Target, Trp operon repressor: MTTDPYQSLVKHLTNCTDSTDIEKLLSALLTDKEQHDIANRIRIFDLLDRGITQRDISEQLGVGIATVSRGAKAKQSHDVSALLATHRDHS
Starting nanobody, numbered sequentially along the chain: EVQLQASGGGFVQPGGSLRLSCAASGYSLSYYAVGWFRQAPGKEREFVSAISAGGGGKTYYADSVKGRFTISRDNSKNTVYLQMNSLRAEDTATYYCAPVIILTSGRILLYSDYWGQGTQVTVSS

Co-folded model of the target and the binder:
Amino acid sequence: MTTDPYQSLVKHLTNCTDSTDIEKLLSALLTDKEQHDIANRIRIFDLLDRGITQRDISEQLGVGIATVSRGAKAKQSHDVSALLATHRDHS
Amino acid sequence: EVQLQASGGGFVQPGGSLRLSCAASGYSLSYYAVGWFRQAPGKEREFVSAISAGGGGKTYYADSVKGRFTISRDNSKNTVYLQMNSLRAEDTATYYCAPVIILTSGRILLYSDYWGQGTQVTVSS
Repeated sequence: MTTDPYQSLVKHLTNCTDSTDIEKLLSALLTDKEQHDIANRIRIFDLLDRGITQRDISEQLGVGIATVSRGAKAKQSHDVSALLATHRDHS
Repeated sequence: EVQLQASGGGFVQPGGSLRLSCAASGYSLSYYAVGWFRQAPGKEREFVSAISAGGGGKTYYADSVKGRFTISRDNSKNTVYLQMNSLRAEDTATYYCAPVIILTSGRILLYSDYWGQGTQVTVSS
């Protein structure tokens, strides 16, 4: 039986119990730039949620306007509220 | 809350210099714009300087400090610095750093309501 590689990733993440293991996994799957882009996507979500314009987000994060626009579309298409709650909880 | 720790304050004579540090632990400060603010006794807290996130950090200064203070960041040390030169008595204050949101208009907004502990700068002969 052939396993869908994306579902393999999802299943593995669901079973992770240690943040160190998740960090190692992300480092194996993503380049430094890709990890940076994912982190910036979270920042884009946060600033959009606060009502900051796409132009202001692009300027202050040093990312292209196309990157911010894609983030805005993703935020409109997906519920990111739980992710933002995690991001905003620095306990 | 994003927590930032200001340090490096002290006593200095007029015309002297100090370098303040703003450090984060537990997260990468490179994703955040950072601002410096100060509050003298009996006065309202006022903006001093800010630096944008990312590798090409753009810098902003209040008119009262422009030309004398320099803000910078060192992402390898997860720290933002404020180099204060040609200090004057009116620079005496508690200095705070905080994450900010920088608008293209030049306006600087606080990212959150949380202020860490500040560091005291006293300029006196």

Everything below is computed, not measured: the structures are modelled, and the effect of each mutation is inferred from how favourably a structure prediction model rates the interface.

### Trial 1: Leu103 to Val

Would Leu103 to Val make the binder better? Leu103 sits in CDR3, the nanobody's third binding loop, where its side chain rests against the target's Asp56.

Prediction: Probably, yes. The mutant ranks better than the starting design, so Val103 is carried forward into the parent sequence.

Val103 makes only slight contact with the target's Ile52 and Asp56. Elsewhere in CDR3, Thr104 no longer lies against Asp56, and Tyr111 loses its hydrogen bond to Asp46 and a backbone hydrogen bond to Arg50. The model thus prefers a design with fewer listed contacts, and those contacts do not explain why. Perhaps the smaller side chain simply suits this spot.

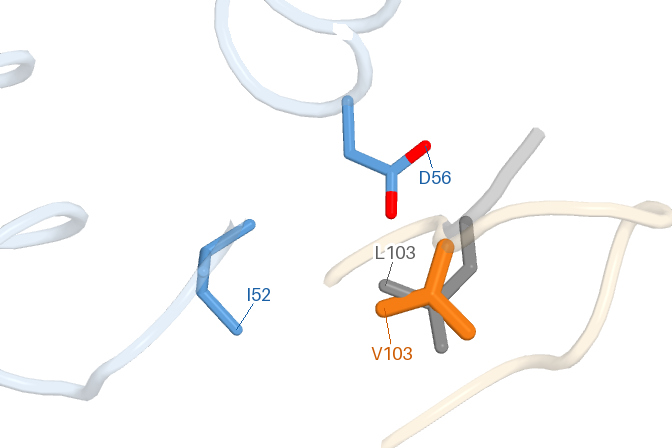
Leu103 to Val, with the old side chain in gray, the new one in orange and the target's Ile52 and Asp56 in blue. The close-ups each come from a single predicted structure, whose polar contacts are dashed; the discussion ignores those that don't recur across predictions.

### Trial 2: Tyr31 to Arg

What does Tyr31 to Arg do to binding? Tyr31, in CDR1, is a busy residue. It hydrogen-bonds to the target's His36, lies against His36, Ala39, Asn40 and Arg43, and makes a hydrogen bond to Arg43 through its backbone.

Prediction: It weakens binding, and by a large margin. The parent sequence stays as it is.

The model no longer settles on a trustworthy placement for the mutant, so no new contacts can be read. A likely reason is the loss of the aromatic ring, which arginine's long, charged chain does not replace.

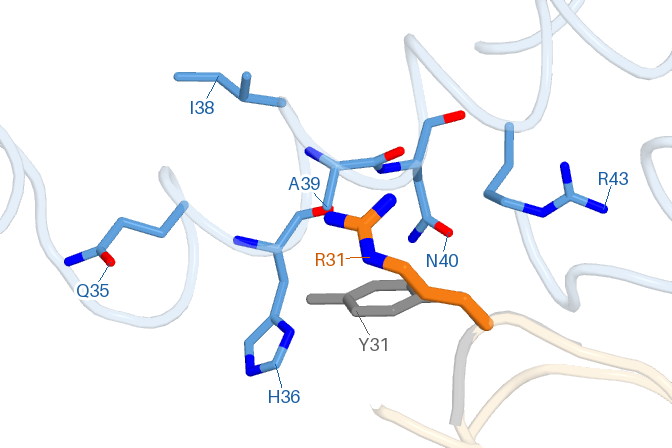
Tyr31 to Arg, with the mutant laid onto the earlier design's pose, near the target's Gln35, His36, Ile38, Ala39, Asn40 and Arg43.

### Trial 3: Val103 to Arg

How is the thermodynamic favourability of binding affected by Val103 to Arg? In the parent sequence, this CDR3 valine only grazes the target's Ile52 and Asp56.

Prediction: It is essentially unaffected. The mutation is not carried forward.

The steady result hides a real change, because the nanobody is modelled in a different pose. Arg103 now lies against the target's Glu23 and hydrogen-bonds to Ser27. Arginine and glutamate carry opposite charges, which may help this alternative arrangement hold its own. The trial therefore says little about how arginine would fare in the original pose.

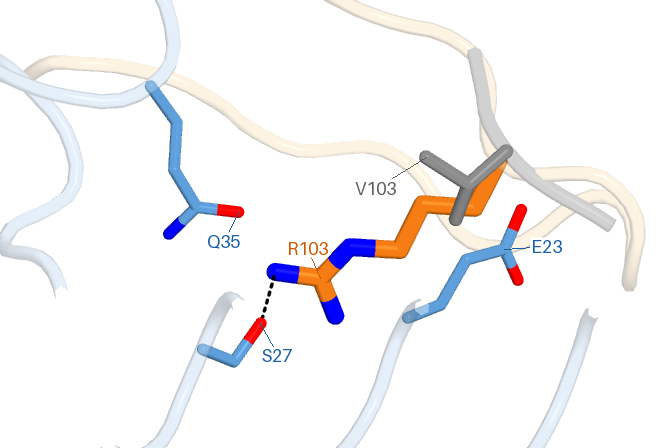
Val103 to Arg, with the old binder laid onto the new pose, beside the target's Glu23, Ser27 and Gln35.

### Trial 4: Val103 to His

Sorry for my English, but I want to ask: after the Val103 to His mutation, is the binding to the target going down? The residue being replaced is the same lightly touching CDR3 valine, near the target's Ile52 and Asp56.

Prediction: Yes, it goes down. The parent sequence keeps Val103.

On paper the mutant gains plenty. His103 hydrogen-bonds to the target's Asp56, Thr104 lies against that same aspartate, and Tyr111 picks up hydrogen bonds to Asp46 and His87. Against this, Tyr31 loses its hydrogen bond to His36. That loss may contribute, but the contacts as a whole do not account for the drop. More hydrogen bonds do not guarantee a better predicted binder.

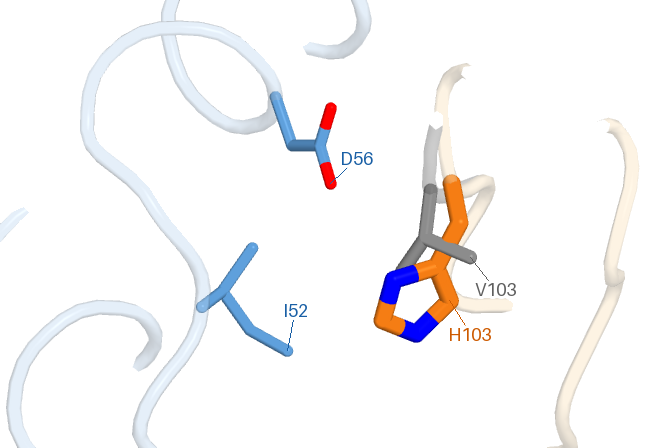
Val103 to His, with the target's Ile52 and Asp56.

### Trial 5: Tyr32 to Lys with Ile102 to Val

How does Tyr32 to Lys, combined with Ile102 to Val, look for binding? Tyr32 is in CDR1 and lies against the target's Arg43. Ile102 is in CDR3 and reaches the target through its backbone, which hydrogen-bonds to Gln60.

Prediction: Poor; binding deteriorates badly. Neither mutation is kept.

The modelled complex loses any dependable placement, so there are no new contacts to compare. One plausible problem is that lysine puts a positive charge, in place of an aromatic ring, where the target already has a positively charged arginine. Still, two mutations arrive together here, and this mutant alone cannot say how the blame divides.

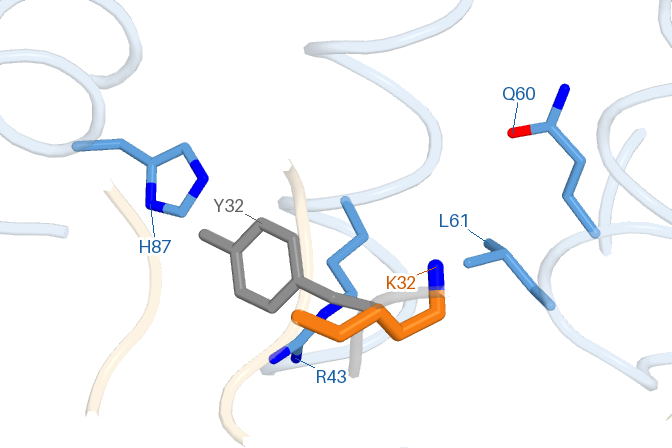
Tyr32 to Lys, with the target's Arg43, Gln60, Leu61 and His87.

### Trial 6: Val100 to Ile

Should Val100 to Ile be avoided? Val100 lies near the start of CDR3 and has only a faint contact with the target's Gln60.

Prediction: Not necessarily; it's neutral. The parent sequence continues with Val100.

Ile100 keeps the same faint contact with Gln60. Valine and isoleucine are both greasy and differ little in size, so a flat result at such a lightly used position is unsurprising.

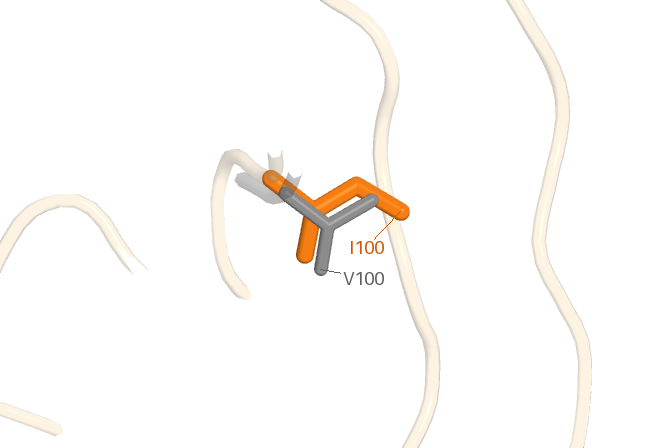
Val100 to Ile, where no target residue is close enough to be drawn.

### Trial 7: Tyr31 to Glu

Would Tyr31 to Glu make the binder better? Here is the CDR1 tyrosine again, with its hydrogen bond to the target's His36, its broad contact with His36, Ala39, Asn40 and Arg43, and its backbone hydrogen bond to Arg43.

Prediction: Probably not; it looks far worse. Tyr31 stays in the parent sequence.

As with arginine, the model offers no reliable pose. Glutamate carries the opposite charge to arginine, yet the predicted outcome is just as bad, so charge alone is not the obvious culprit. What both mutants lack is the aromatic ring.

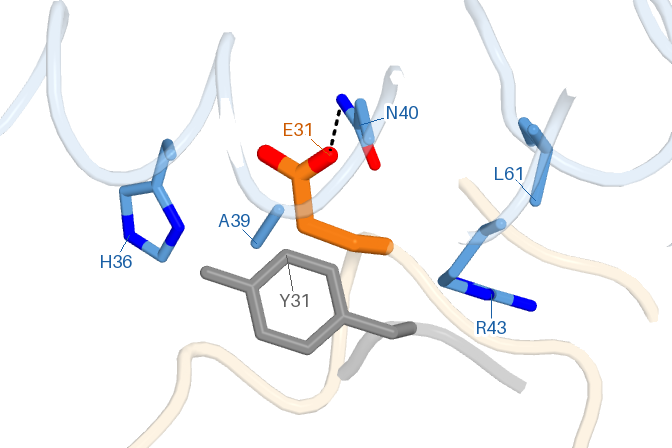
Tyr31 to Glu, with the target's His36, Ala39, Asn40, Arg43 and Leu61.

### Trial 8: Tyr32 to Phe with Leu109 to Lys

What does Tyr32 to Phe, together with Leu109 to Lys, do to binding? Tyr32 lies against the target's Arg43 from CDR1, while Leu109, late in CDR3, just brushes Ile52.

Prediction: Nothing notable; binding holds steady. Neither mutation is carried forward.

Phe32 still lies against Arg43 and now also reaches the target's His87. Lys109 brushes Ile52 much as leucine did. Nearby, Tyr111 trades its hydrogen bond to Arg43 for one to Asp46, along with contact against Asp46 and a backbone hydrogen bond to Arg50. Phenylalanine keeps the ring and drops only the hydroxyl, which may be why position 32 tolerates it. Because the mutations are paired, though, a small gain from one could be hiding a small loss from the other.

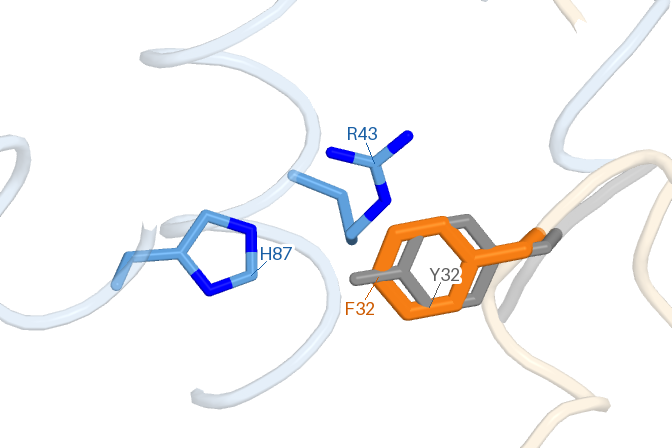
Tyr32 to Phe, with the target's Arg43 and His87.

### Trial 9: Tyr31 to Thr

How is the thermodynamic favourability of binding affected by Tyr31 to Thr? The old residue is the CDR1 tyrosine that bonds to the target's His36 and covers His36, Ala39, Asn40 and Arg43. Threonine is uncharged and, like tyrosine, has a hydroxyl group.

Prediction: It goes down, and steeply. The parent sequence is unchanged.

Once more the modelled interface has no pose worth trusting. Threonine keeps a hydroxyl but is much smaller and has no ring. Across arginine, glutamate and threonine, the loss of the aromatic ring is the explanation that fits every time.

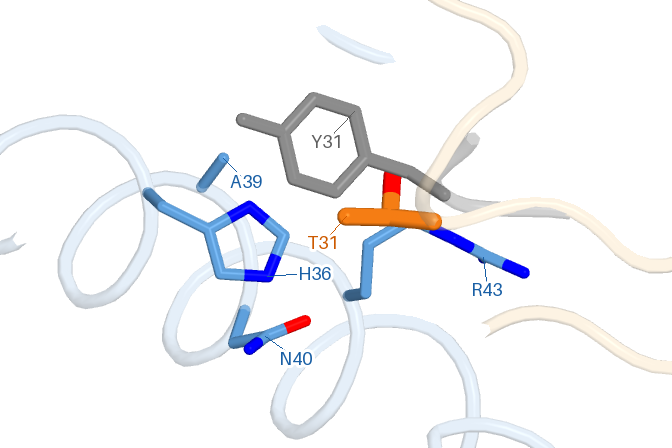
Tyr31 to Thr, with the target's His36, Ala39, Asn40 and Arg43.

### Trial 10: Gly54 to Thr

Sorry for my English, but I want to ask again: after the Gly54 to Thr mutation, is the binding to the target going down? Gly54 is in CDR2 and has no steady contact with the target.

Prediction: Yes, it goes down. Gly54 stays.

Thr54 manages only a marginal contact with the target's Leu61. That contact does not explain the loss. Glycine has no side chain and gives a loop unusual freedom, so the added bulk may disturb the local fit.

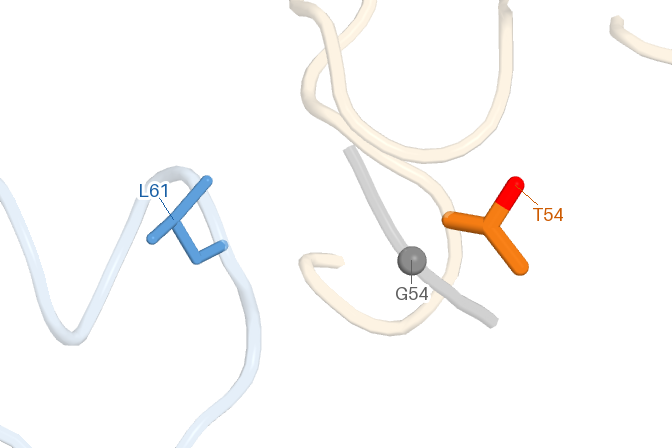
Gly54 to Thr, with the target's Leu61.

### Trial 11: Tyr31 to Arg with Ile102 to Leu

How does Tyr31 to Arg, paired with Ile102 to Leu, look for binding? Tyr31 brings its hydrogen bond to the target's His36 and its wide contact from His36 to Arg43. Ile102 contributes a backbone hydrogen bond to Gln60.

Prediction: Poor; binding deteriorates severely. Both mutations are dropped.

No dependable pose survives. Tyr31 to Arg has already shown the same large predicted loss by itself, so it is enough to account for this result. Whether Leu102 helps, hurts or does nothing cannot be told.

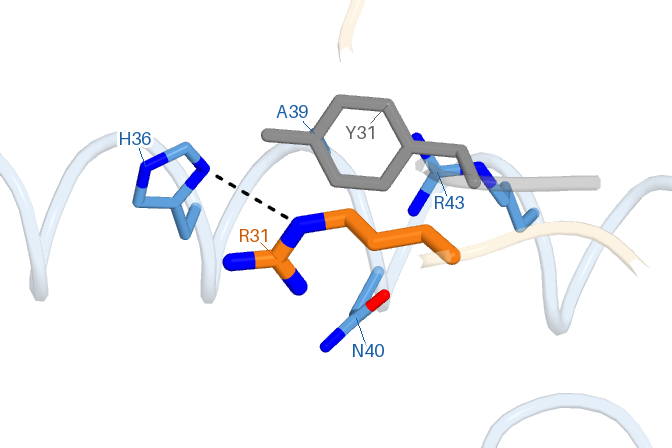
Tyr31 to Arg, with the target's His36, Ala39, Asn40 and Arg43.

### Trial 12: Ser52 to Thr

Should Ser52 to Thr be avoided? Ser52 is in CDR2, resting against the target's Gln60.

Prediction: No, it boosts binding. Thr52 joins Val103 in the parent sequence.

Thr52 rests against the same Gln60. Threonine keeps serine's hydroxyl and adds a methyl group, so a little extra contact surface may be what helps, though the listed contacts look the same before and after.

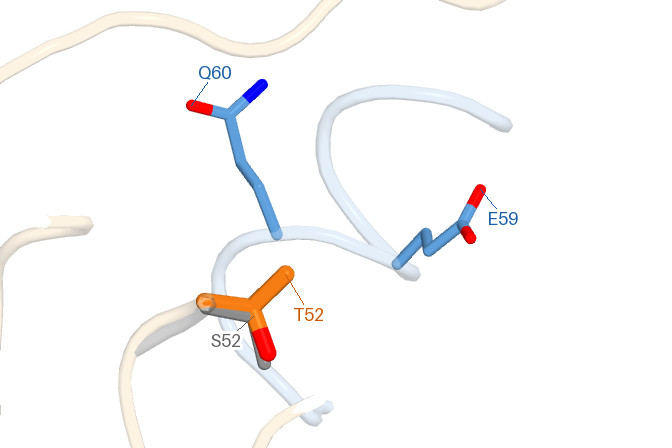
Ser52 to Thr, with the target's Glu59 and Gln60.

### Trial 13: Gly57 to Gln with Ile108 to Val

Would Gly57 to Gln, together with Ile108 to Val, make the binder better? Gly57 is in CDR2 and Ile108 in CDR3, and neither has a steady contact with the target.

Prediction: Probably, yes. Both mutations enter the parent sequence, which now carries Thr52, Gln57, Val103 and Val108.

Neither new residue gains a steady contact, so the interface offers no explanation. The effect may be indirect, through the shape of the loops, but that is a guess. The credit belongs to the pair, since neither mutation is tried alone.

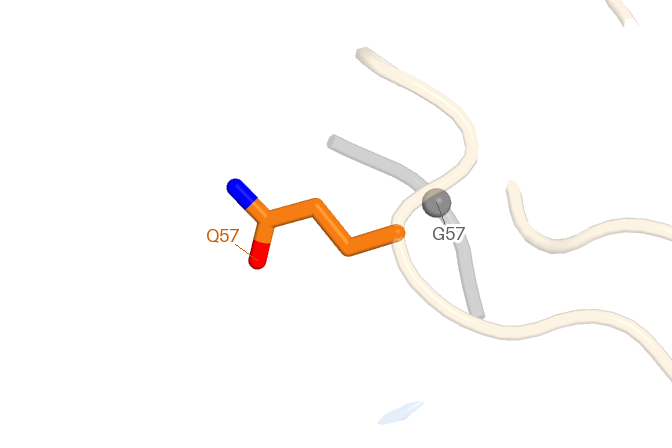
Gly57 to Gln, where no target residue is close enough to be drawn.

### Trial 14: Tyr32 to Lys

What does Tyr32 to Lys do to binding when it is the only mutation? Tyr32 still lies against the target's Arg43 from CDR1.

Prediction: It weakens binding greatly. Tyr32 is retained.

The model again finds no firm placement. This helps with the earlier pair: lysine at position 32 is damaging without any change at Ile102. Loss of the ring, a positive charge facing Arg43, or both could be responsible.

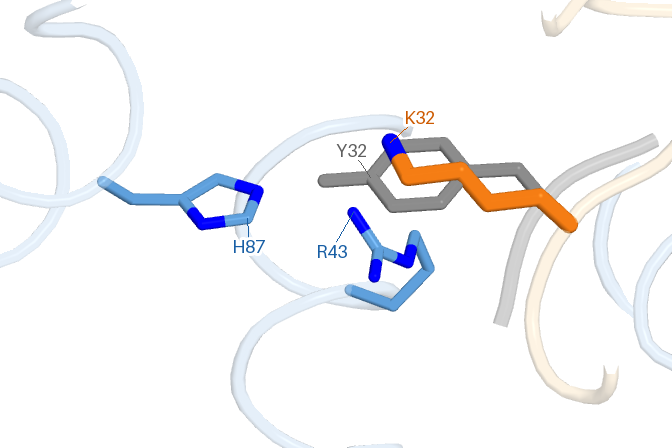
Tyr32 to Lys, with the target's Arg43 and His87.

### Trial 15: Val103 to Leu

How is the thermodynamic favourability of binding affected by Val103 to Leu? This restores the starting residue within the improved parent sequence, where Val103 lightly touches the target's Ile52 and Asp56.

Prediction: It goes down. Val103 stays.

Leu103 touches the same two residues just as lightly. Tyr111 regains its hydrogen bond to Asp46, contact against Asp46 and a backbone hydrogen bond to Arg50, but gives up its hydrogen bond to Arg43. The contacts do not settle the reason. The result does agree with the first trial: valine is preferred to leucine here in both backgrounds.

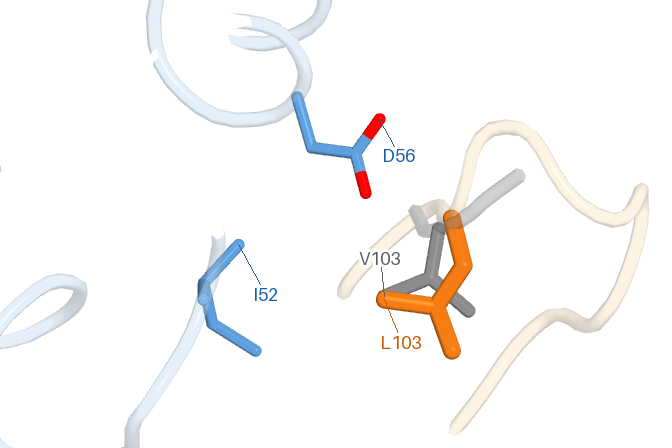
Val103 to Leu, with the target's Ile52 and Asp56.

### Trial 16: Ala33 to Ile

Sorry for my English, one more time: after the Ala33 to Ile mutation, is the binding to the target going down? Ala33, in CDR1, has a slight contact with the target's Gln60.

Prediction: Yes, it goes down a great deal. Ala33 remains.

The modelled complex has no reliable pose, so the clash or shift behind this cannot be seen. Isoleucine is much bulkier than alanine, and the likely inference is that there is little room to spare here.

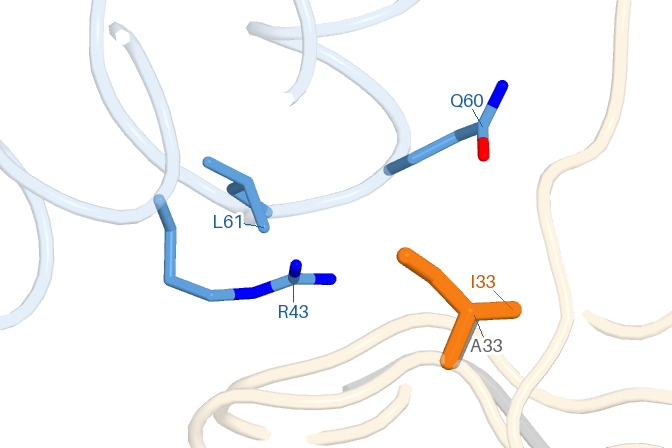
Ala33 to Ile, with the target's Arg43, Gln60 and Leu61.

### Trial 17: Tyr111 to Leu

How does Tyr111 to Leu look for binding? Tyr111, towards the end of CDR3, hydrogen-bonds to the target's Arg43 and lies against Arg50.

Prediction: Poor; binding deteriorates sharply. The parent sequence keeps Tyr111.

Leu111 has only weak contact with Arg43 and Arg50. Leucine's side chain cannot form a hydrogen bond and has no aromatic ring, so losing both features probably explains much of the drop.

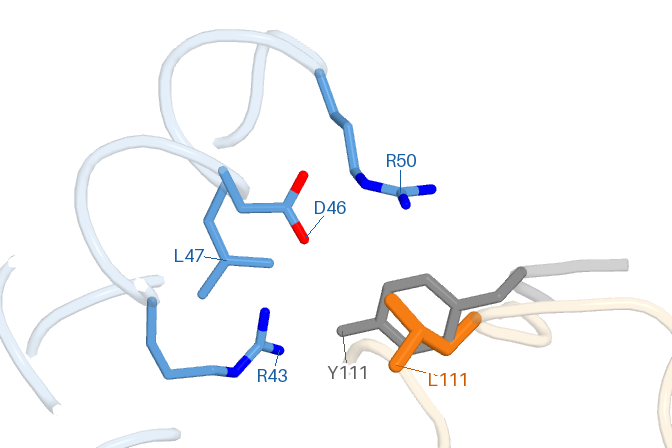
Tyr111 to Leu, with the target's Arg43, Asp46, Leu47 and Arg50.

### What this target wants from a binder

The best design overall is the parent sequence from the thirteenth trial, with Ser52 to Thr, Gly57 to Gln, Leu103 to Val and Ile108 to Val. It is predicted to be far better than the start: EVQLQASGGGFVQPGGSLRLSCAASGYSLSYYAVGWFRQAPGKEREFVSAITAGGGQKTYYADSVKGRFTISRDNSKNTVYLQMNSLRAEDTATYYCAPVIIVTSGRVLLYSDYWGQGTQVTVSS

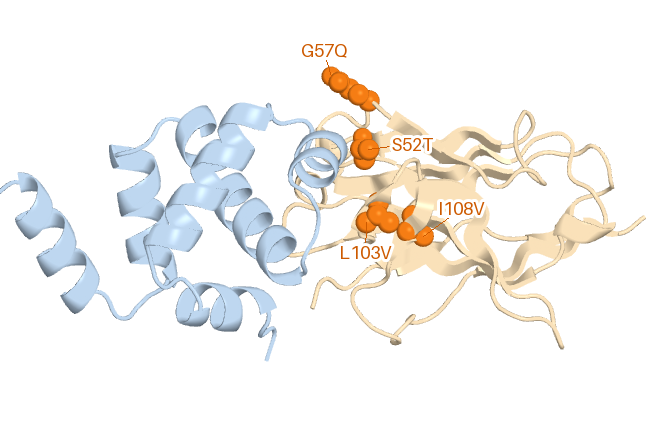
The whole final complex, with the target in pale blue, the binder in pale orange and the side chains that differ from the start as orange spheres.

The predictions favor aromatic residues facing the target's helical surface around His36, Arg43 and Arg50. Tyr31 matters most clearly: arginine, glutamate and threonine all fail there by a wide margin. At position 32, keep an aromatic ring and avoid lysine; phenylalanine seems acceptable, though it is tried only alongside another mutation. Tyr111 should keep its ring and its ability to hydrogen-bond, since leucine is a poor substitute.

Around the target's Gln60 and Leu61, small residues are favored. Ala33 should not become isoleucine, Gly54 should not become threonine, and threonine is preferred to serine at position 52. At position 103, near Ile52 and Asp56, valine is predicted to beat leucine and histidine, while arginine matches it only by adopting another pose. Position 100 accepts valine or isoleucine.

Some contacts are never tested alone. Lys58 forms a salt bridge with the target's Glu59, Ile101 lies against Leu47 and Ile52, and the backbones of Ala53, Ile102 and Thr104 hydrogen-bond to the target. Keeping them is sensible but unproven. Gln57 and Val108 are favored as a pair, for reasons the contacts do not show. The broader lesson is to protect the aromatic anchors first, and not to judge a mutation by counting its contacts.